The starting design is a nanobody directed against a RelE/ParE family toxin, part of a type II toxin-antitoxin system from Actinomycetes.

Target: MRVQLTRAAVADLEDAVHHYDQQAAGLGTEFLGAVDRVVERMLMFPDGAPPVDGFPGVRRARVRRFPYGVFYRPGPDALIILRVLHARRDVVGQVLGG

Starting nanobody: QVQLVESGGGLVQAGGSLRLSCAASGFTVSRRAMAWYRQAPGKEREWVAAITWLIGTTKYADSVKGRFTISRDNAKNTVYLQMNSLKPEDTAVYYCYVLLDSDYWGQGTQVTVSA

Folding the sequences together gives this model.
Amino acid sequence: MRVQLTRAAVADLEDAVHHYDQQAAGLGTEFLGAVDRVVERMLMFPDGAPPVDGFPGVRRARVRRFPYGVFYRPGPDALIILRVLHARRDVVGQVLGG
Amino acid sequence: QVQLVESGGGLVQAGGSLRLSCAASGFTVSRRAMAWYRQAPGKEREWVAAITWLIGTTKYADSVKGRFTISRDNAKNTVYLQMNSLKPEDTAVYYCYVLLDSDYWGQGTQVTVSA
Repeated sequence: MRVQLTRAAVADLEDAVHHYDQQAAGLGTEFLGAVDRVVERMLMFPDGAPPVDGFPGVRRARVRRFPYGVFYRPGPDALIILRVLHARRDVVGQVLGG
Repeated sequence: QVQLVESGGGLVQAGGSLRLSCAASGFTVSRRAMAWYRQAPGKEREWVAAITWLIGTTKYADSVKGRFTISRDNAKNTVYLQMNSLKPEDTAVYYCYVLLDSDYWGQGTQVTVSA
């Protein structure tokens, strides 16, 4: 099963990495490590994370140690990462519209 | 058990090169962001370089850009740090790092750059 990221998800990750690197050099790498772990678990258990109300087929997995969620859609051939959003910016609708 | 073992350090003259290796066990390096840190005597540990999985990029501290290159060999489950144009200020113990369920650090390898 392949992992695909939307353009919005790539931008979300780059913004988060930049944000954390400004706090401490290397913290962005720690954040990416936590995201990598969540995505590996999603590949093992595609339906393991809670569904997102109002968005059929979309699930949200929490990033451990960081206040972020990974929004994704499991598919037969690929797992599509839609967004990676801070918990305070986890607003249904407009945020998932990308 | 998760284990990181650094090697390849040593004494080198300024302008020289070294390649550090971080052999990993207990997880696969291919699906992880991994990093090198260093710590000089009397200083705090500082980040040096990272290689990512999802974005697929490399990142470097400003002090080493253009001189150091991070890479990995998935078949050997190993991450490398190629250090070129070494300076005395690069003298430090170099540590390999990964974040899994917790922070994991290697024991470190000493790099000494003489003037």

Residues are numbered sequentially along each chain, not by an antibody scheme. The nanobody lies across a mostly helical surface. Its CDR2 covers the target's hydrophobic Leu13, Leu32, Val35 and Val39, while CDR1 reaches Asp36 and Glu40, and CDR3 meets Glu30 and Arg65. All structures and effects described here are computed, not measured in experiments.

## Mutant 1: R31V and Y97K

The binder's Arg31 grazes the target's Asp36, Glu40 and Leu43, and its Tyr97 rests against Glu30. Changing both is predicted to impair binding severely. No reliable pose emerges, so neither change can be singled out.

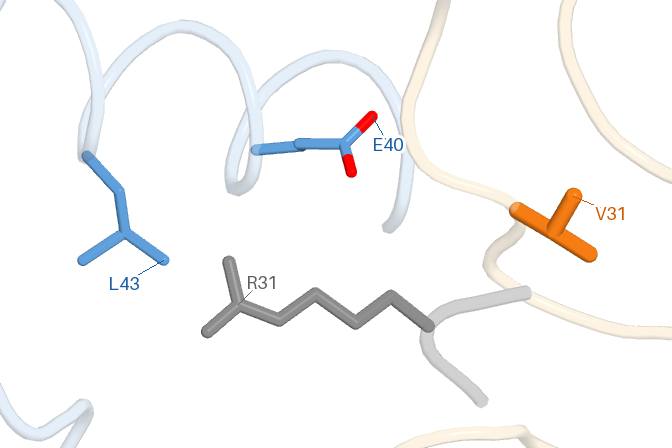
R31V, overlaid on the earlier pose, near Glu40 and Leu43, with the old side chain gray, the new one orange and target residues blue. Here and below, any dashes link polar atoms that lie close in one sampled model; the text follows the consensus of the predictions, so the two can differ.

## Mutant 2: L54R and D101W

Leu54 in CDR2 sits against the target's Val35 and Val39, while Asp101 in CDR3 just brushes Arg37. The modelled interaction gets much weaker, with no dependable placement. Arginine's charge probably suits the valines poorly, though the bulky tryptophan may contribute.

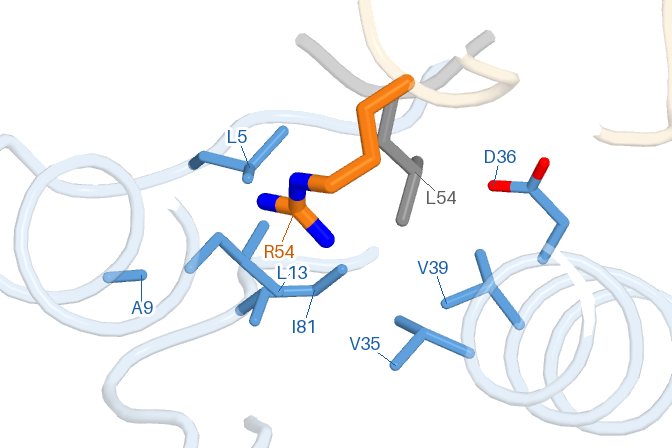
L54R, overlaid on the earlier pose, among target Leu13, Val35, Asp36 and Val39.

## Mutant 3: A33M and D101S

The binder's Ala33 touches the target's Leu32 and hydrogen-bonds through its backbone to Asp36; Asp101 lies at the edge of Arg37. Predicted binding falls steeply, and the pose becomes uncertain. Where the backbone approaches so closely, methionine may not fit.

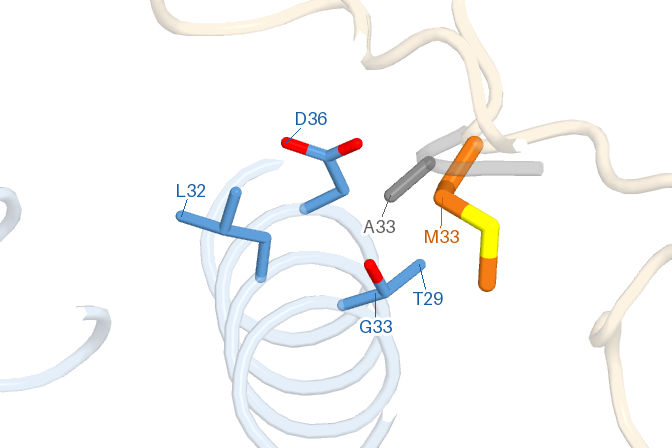
A33M beside target Thr29, Leu32, Gly33 and Asp36.

## Mutant 4: T28S and G56D

Neither Thr28 in CDR1 nor Gly56 in CDR2 holds a steady contact with the target. The mutant is predicted to improve binding greatly and becomes the incumbent, the best design so far, so both changes carry forward. Ser28 and Asp56 make no steady contact either, leaving the gain unexplained. An effect on loop shape is possible.

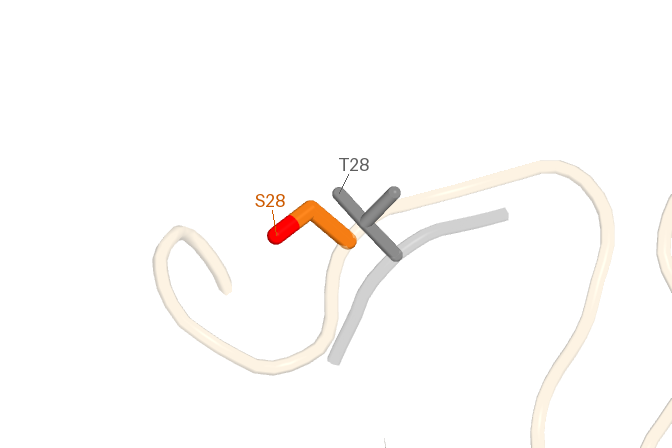
T28S, with no target residue near enough to draw.

## Mutant 5: L54E and D103G

The binder's Leu54 covers Val35 and Val39. Its Asp103 forms a salt bridge with the target's Arg65, although it lies near the like-charged Glu30. The modelled interaction weakens sharply, and no trustworthy pose remains. Burying a carboxylate and removing a salt bridge could each be costly.

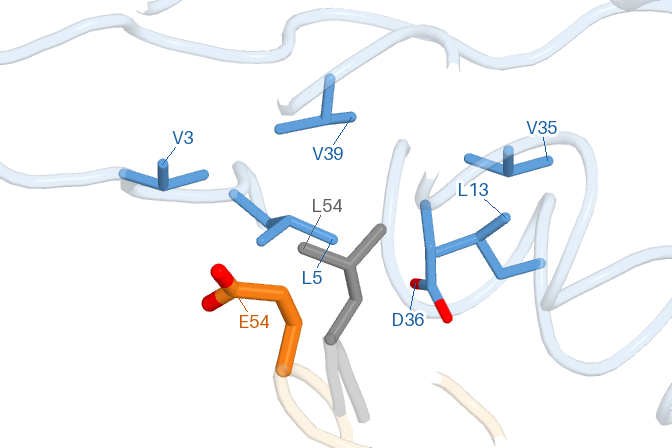
L54E, overlaid on the earlier pose, near target Leu13, Val35, Asp36 and Val39.

## Mutant 6: L54H and S102E

Leu54 leaves its two target valines again, alongside a change at Ser102, which has no regular partner. The pair is predicted to impair binding strongly. His54 keeps only Val39, and the binder's Ile55 loses Leu32, although its Ala35 gains Thr29. Glu102 finds no partner. Histidine probably fits this hydrophobic patch less well than leucine.

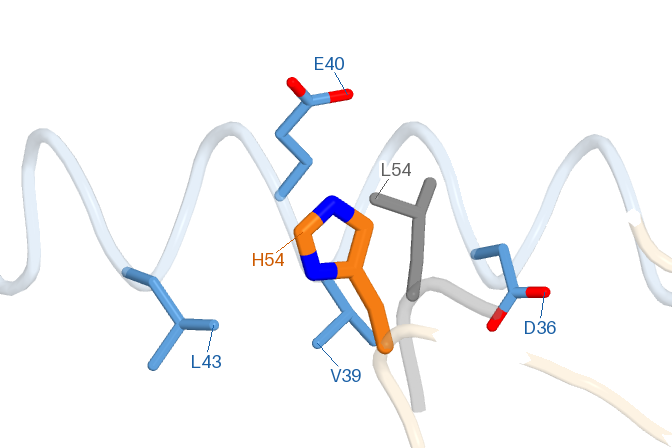
L54H, with the old binder overlaid on the new pose, near target Asp36, Val39, Glu40 and Leu43.

## Mutant 7: L99A and D101S

In the incumbent, Leu99 nestles against the target's Glu30, Ala34 and Arg65, and Asp101 makes a backbone hydrogen bond to Arg64. The modelled interaction gets far weaker. Ala99 only skims Gly33 and Arg37, and Ser101 only Arg37. CDR2 contacts also shift, and its Lys59 loses a salt bridge to Asp21. Shortening CDR3 side chains may unsettle the whole pose.

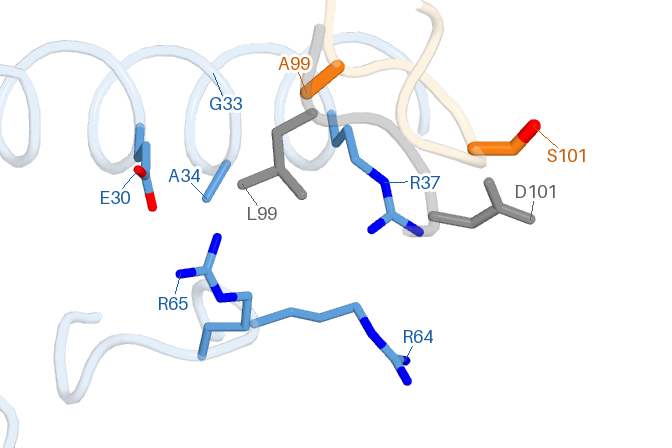
L99A and D101S near target Glu30, Ala34, Arg37, Arg64 and Arg65.

## Mutant 8: R32Y and L99M

The binder's Arg32 pairs with the target's Glu40, and Leu99 lies against Glu30, Ala34 and Arg65. Replacing them is predicted to impair binding heavily. Without a credible pose, the lost charge and the altered hydrophobic shape are only candidate explanations.

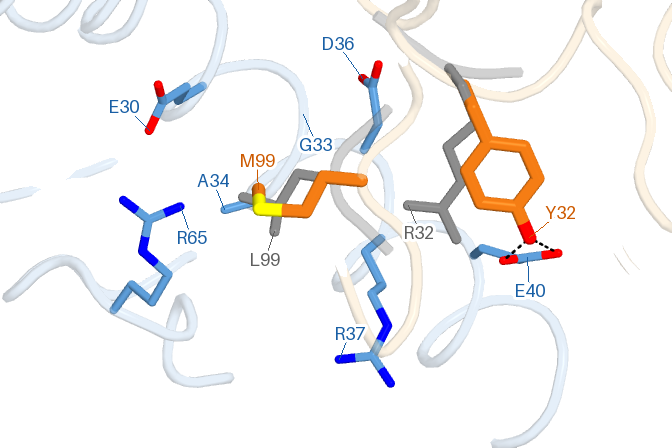
L99M and R32Y near target Glu30, Ala34, Arg37, Glu40 and Arg65.

## Mutant 9: R32L and L100N

Arg32 supplies the salt bridge to Glu40, whereas the binder's Leu100 hardly reaches the target's Arg37. Modelled binding is much weaker. Leu32 leans on Arg37, and Asn100 grazes Gly33 and Arg64. The binder's Ala33 loses both its contacts, and new ones made by Trp53 and Leu54 apparently cannot compensate.

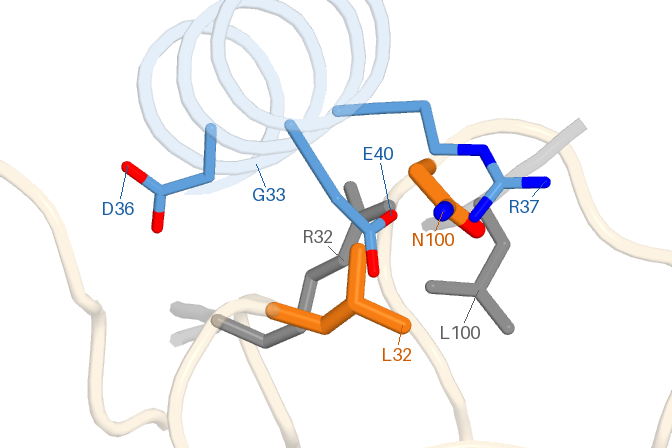
L100N and R32L near target Gly33, Asp36, Arg37 and Glu40.

## Mutant 10: I55F and S102R

The binder's Ile55 lies against the target's Leu13 and Leu32; Ser102 has no lasting contact. A large loss of binding is predicted, with no settled pose. The phenyl ring may be too big here, but the arginine's effect cannot be separated.

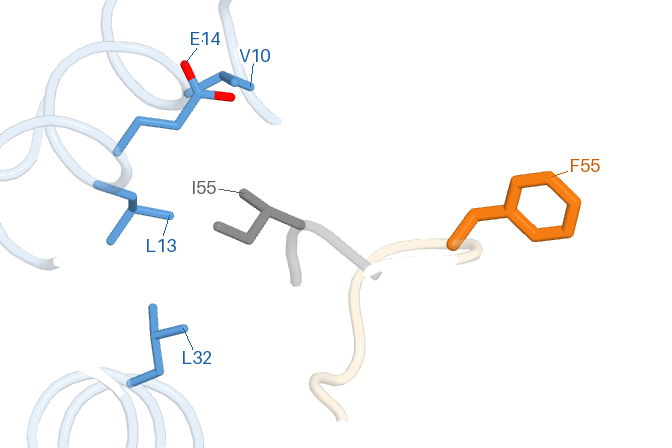
I55F, overlaid on the earlier pose, among target Val10, Leu13, Glu14 and Leu32.

## Mutant 11: R32Q and T52V

The binder's Arg32 bridges to Glu40, and its Thr52 touches the target's Leu32. The modelled interaction gets considerably weaker. Gln32 still hydrogen-bonds to Glu40 and Val52 still touches Leu32, but Ala33 loses Leu32, Ile55 loses Leu13, and Lys59 loses Asp21. Even these conservative changes seem to reseat the nanobody.

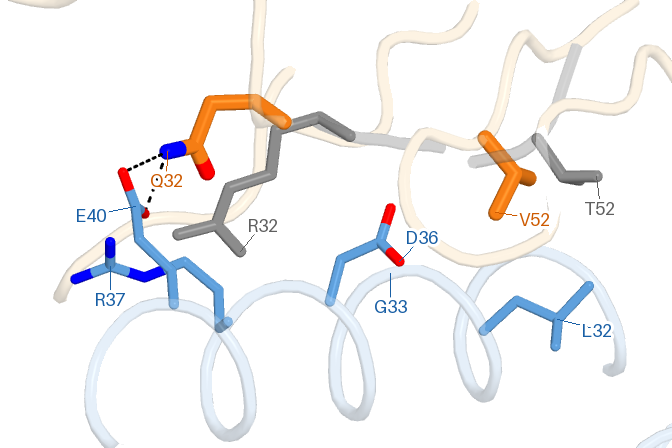
R32Q and T52V near target Leu32, Asp36, Arg37 and Glu40.

## Mutant 12: Y97W and L100D

In CDR3, Tyr97 rests on the target's Glu30, and Leu100 makes only slight contact with Arg37. The changes are predicted to improve binding, and both pass into the new incumbent. Trp97 spans Thr29 and Glu30, while Asp100 forms a salt bridge with Arg37. The binder's Trp53 adds a hydrogen bond to Asp36, and its Leu99 reaches Gly33. The broader ring and the matched charge could both help.

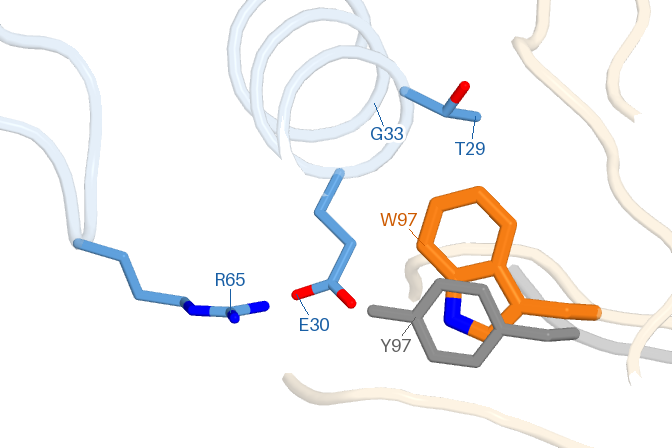
Y97W beside target Thr29, Glu30, Gly33 and Arg65.

## Mutant 13: A50L and D101Q

The binder's Ala50 sits against the target's Thr29, and Asp101 now brushes Arg37 and Arg64. The mutant is predicted to impair binding badly and has no convincing pose. Leucine may crowd Thr29, although every mutant that replaces Asp101 has also fared poorly.

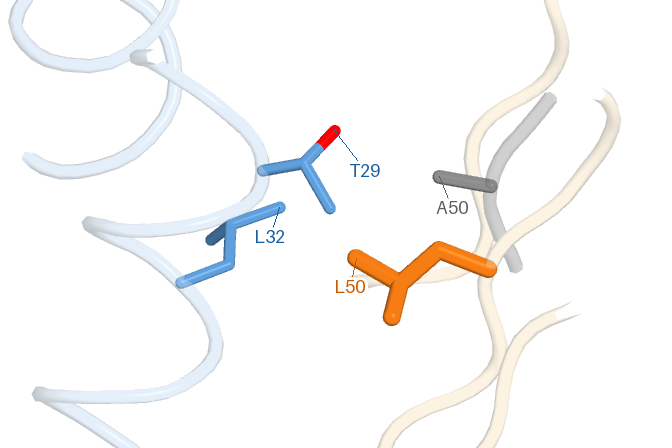
A50L beside target Thr29 and Leu32.

## Mutant 14: T52D and D100L

Thr52 touches the target's Leu32, and Asp100, which reverts to leucine, pairs with Arg37. Predicted binding is essentially unchanged, so the incumbent stays. Asp52 keeps the Leu32 contact, Leu100 scarcely meets Arg37, and the binder's Leu54 gains Leu13. Either the salt bridge matters little or Asp52 offsets its loss.

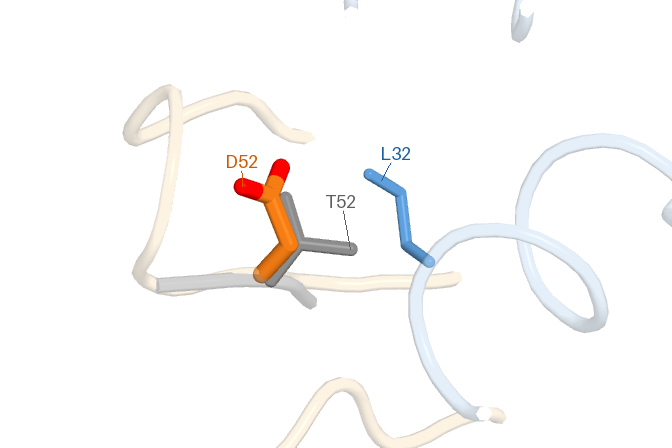
T52D beside target Leu32.

## Mutant 15: R31L and T52V

The binder's Arg31 skims the target's Met1, Asp36 and Leu43, and Thr52 contacts Leu32. The modelled interaction gets markedly weaker. Leu31 makes no steady contact. Val52 retains the target's Leu32, but Ala33 loses it, as in mutant 11. Since aspartate was tolerated, position 52 may prefer a polar group, though no mutant isolates this.

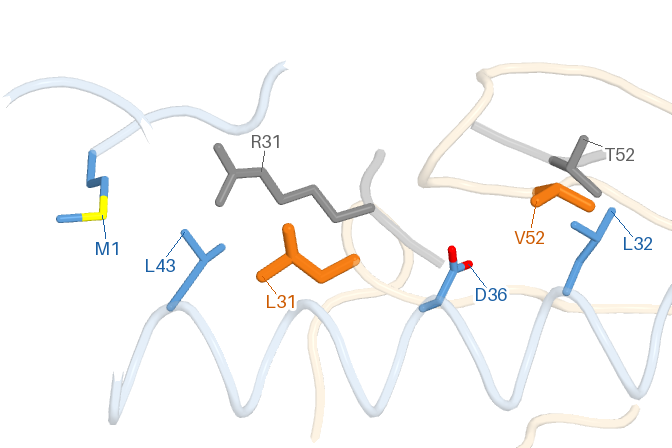
R31L and T52V near target Met1, Leu32, Asp36 and Leu43.

## Mutant 16: L54I and L99T

The binder's Leu54 covers Val35 and Val39, and its Leu99 covers Gly33 and Ala34. These changes are predicted to impair binding substantially. Ile54 touches Val3, Leu5, Asp36 and Val39 and forms a backbone hydrogen bond to Asp36, but abandons Val35. Thr99 keeps only Gly33. Leucine's shape may matter at both sites, beyond its hydrophobicity.

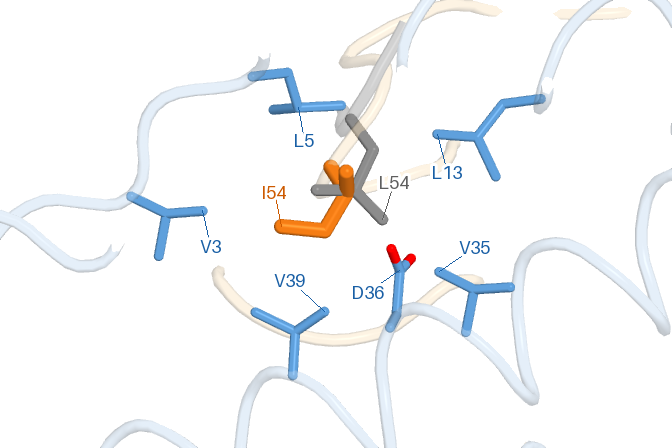
L54I among target Val3, Leu5, Val35, Asp36 and Val39.

## What the target asks of a binder

The best design is mutant 12, which carries T28S, G56D, Y97W and L100D and is predicted to bind far better than the start.

Final nanobody: QVQLVESGGGLVQAGGSLRLSCAASGFSVSRRAMAWYRQAPGKEREWVAAITWLIDTTKYADSVKGRFTISRDNAKNTVYLQMNSLKPEDTAVYYCWVLDDSDYWGQGTQVTVSA

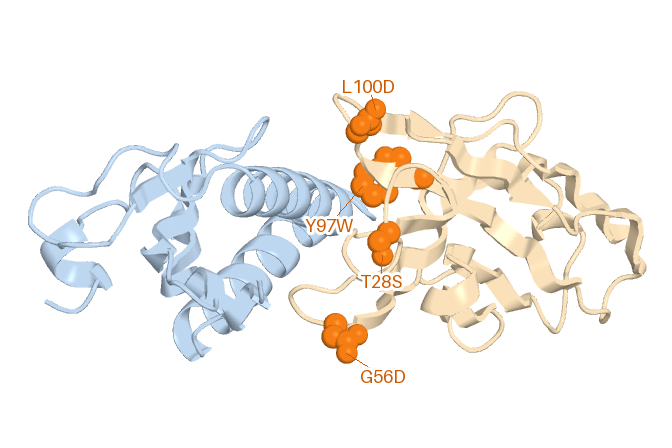
The final complex, with the target pale blue, the binder pale orange and side chains that differ from the start as orange spheres.

Because every mutant pairs two changes, preferences at single positions remain inferences. The predictions favor a hydrophobic CDR2 core, with Trp53, Leu54 and Ile55 covering the target's Val3, Leu13, Leu32, Val35 and Val39. They favor small residues at binder positions 33 and 50, a polar one at 52, and Trp97 and Leu99 along the target's helix from Thr29 to Ala34.

Around this core, the binder's Lys59, Asp100 and Asp103 pair with the target's Asp21, Arg37 and Arg65, though Asp100 may be dispensable. The predictions also favor keeping Ser28 and Asp56 together, and retaining Arg31, Arg32 and Asp101, for reasons the final contacts do not reveal. They disfavor charge or altered shape at position 54, extra bulk at 33, 50 or 55, and the tested replacements of Leu99.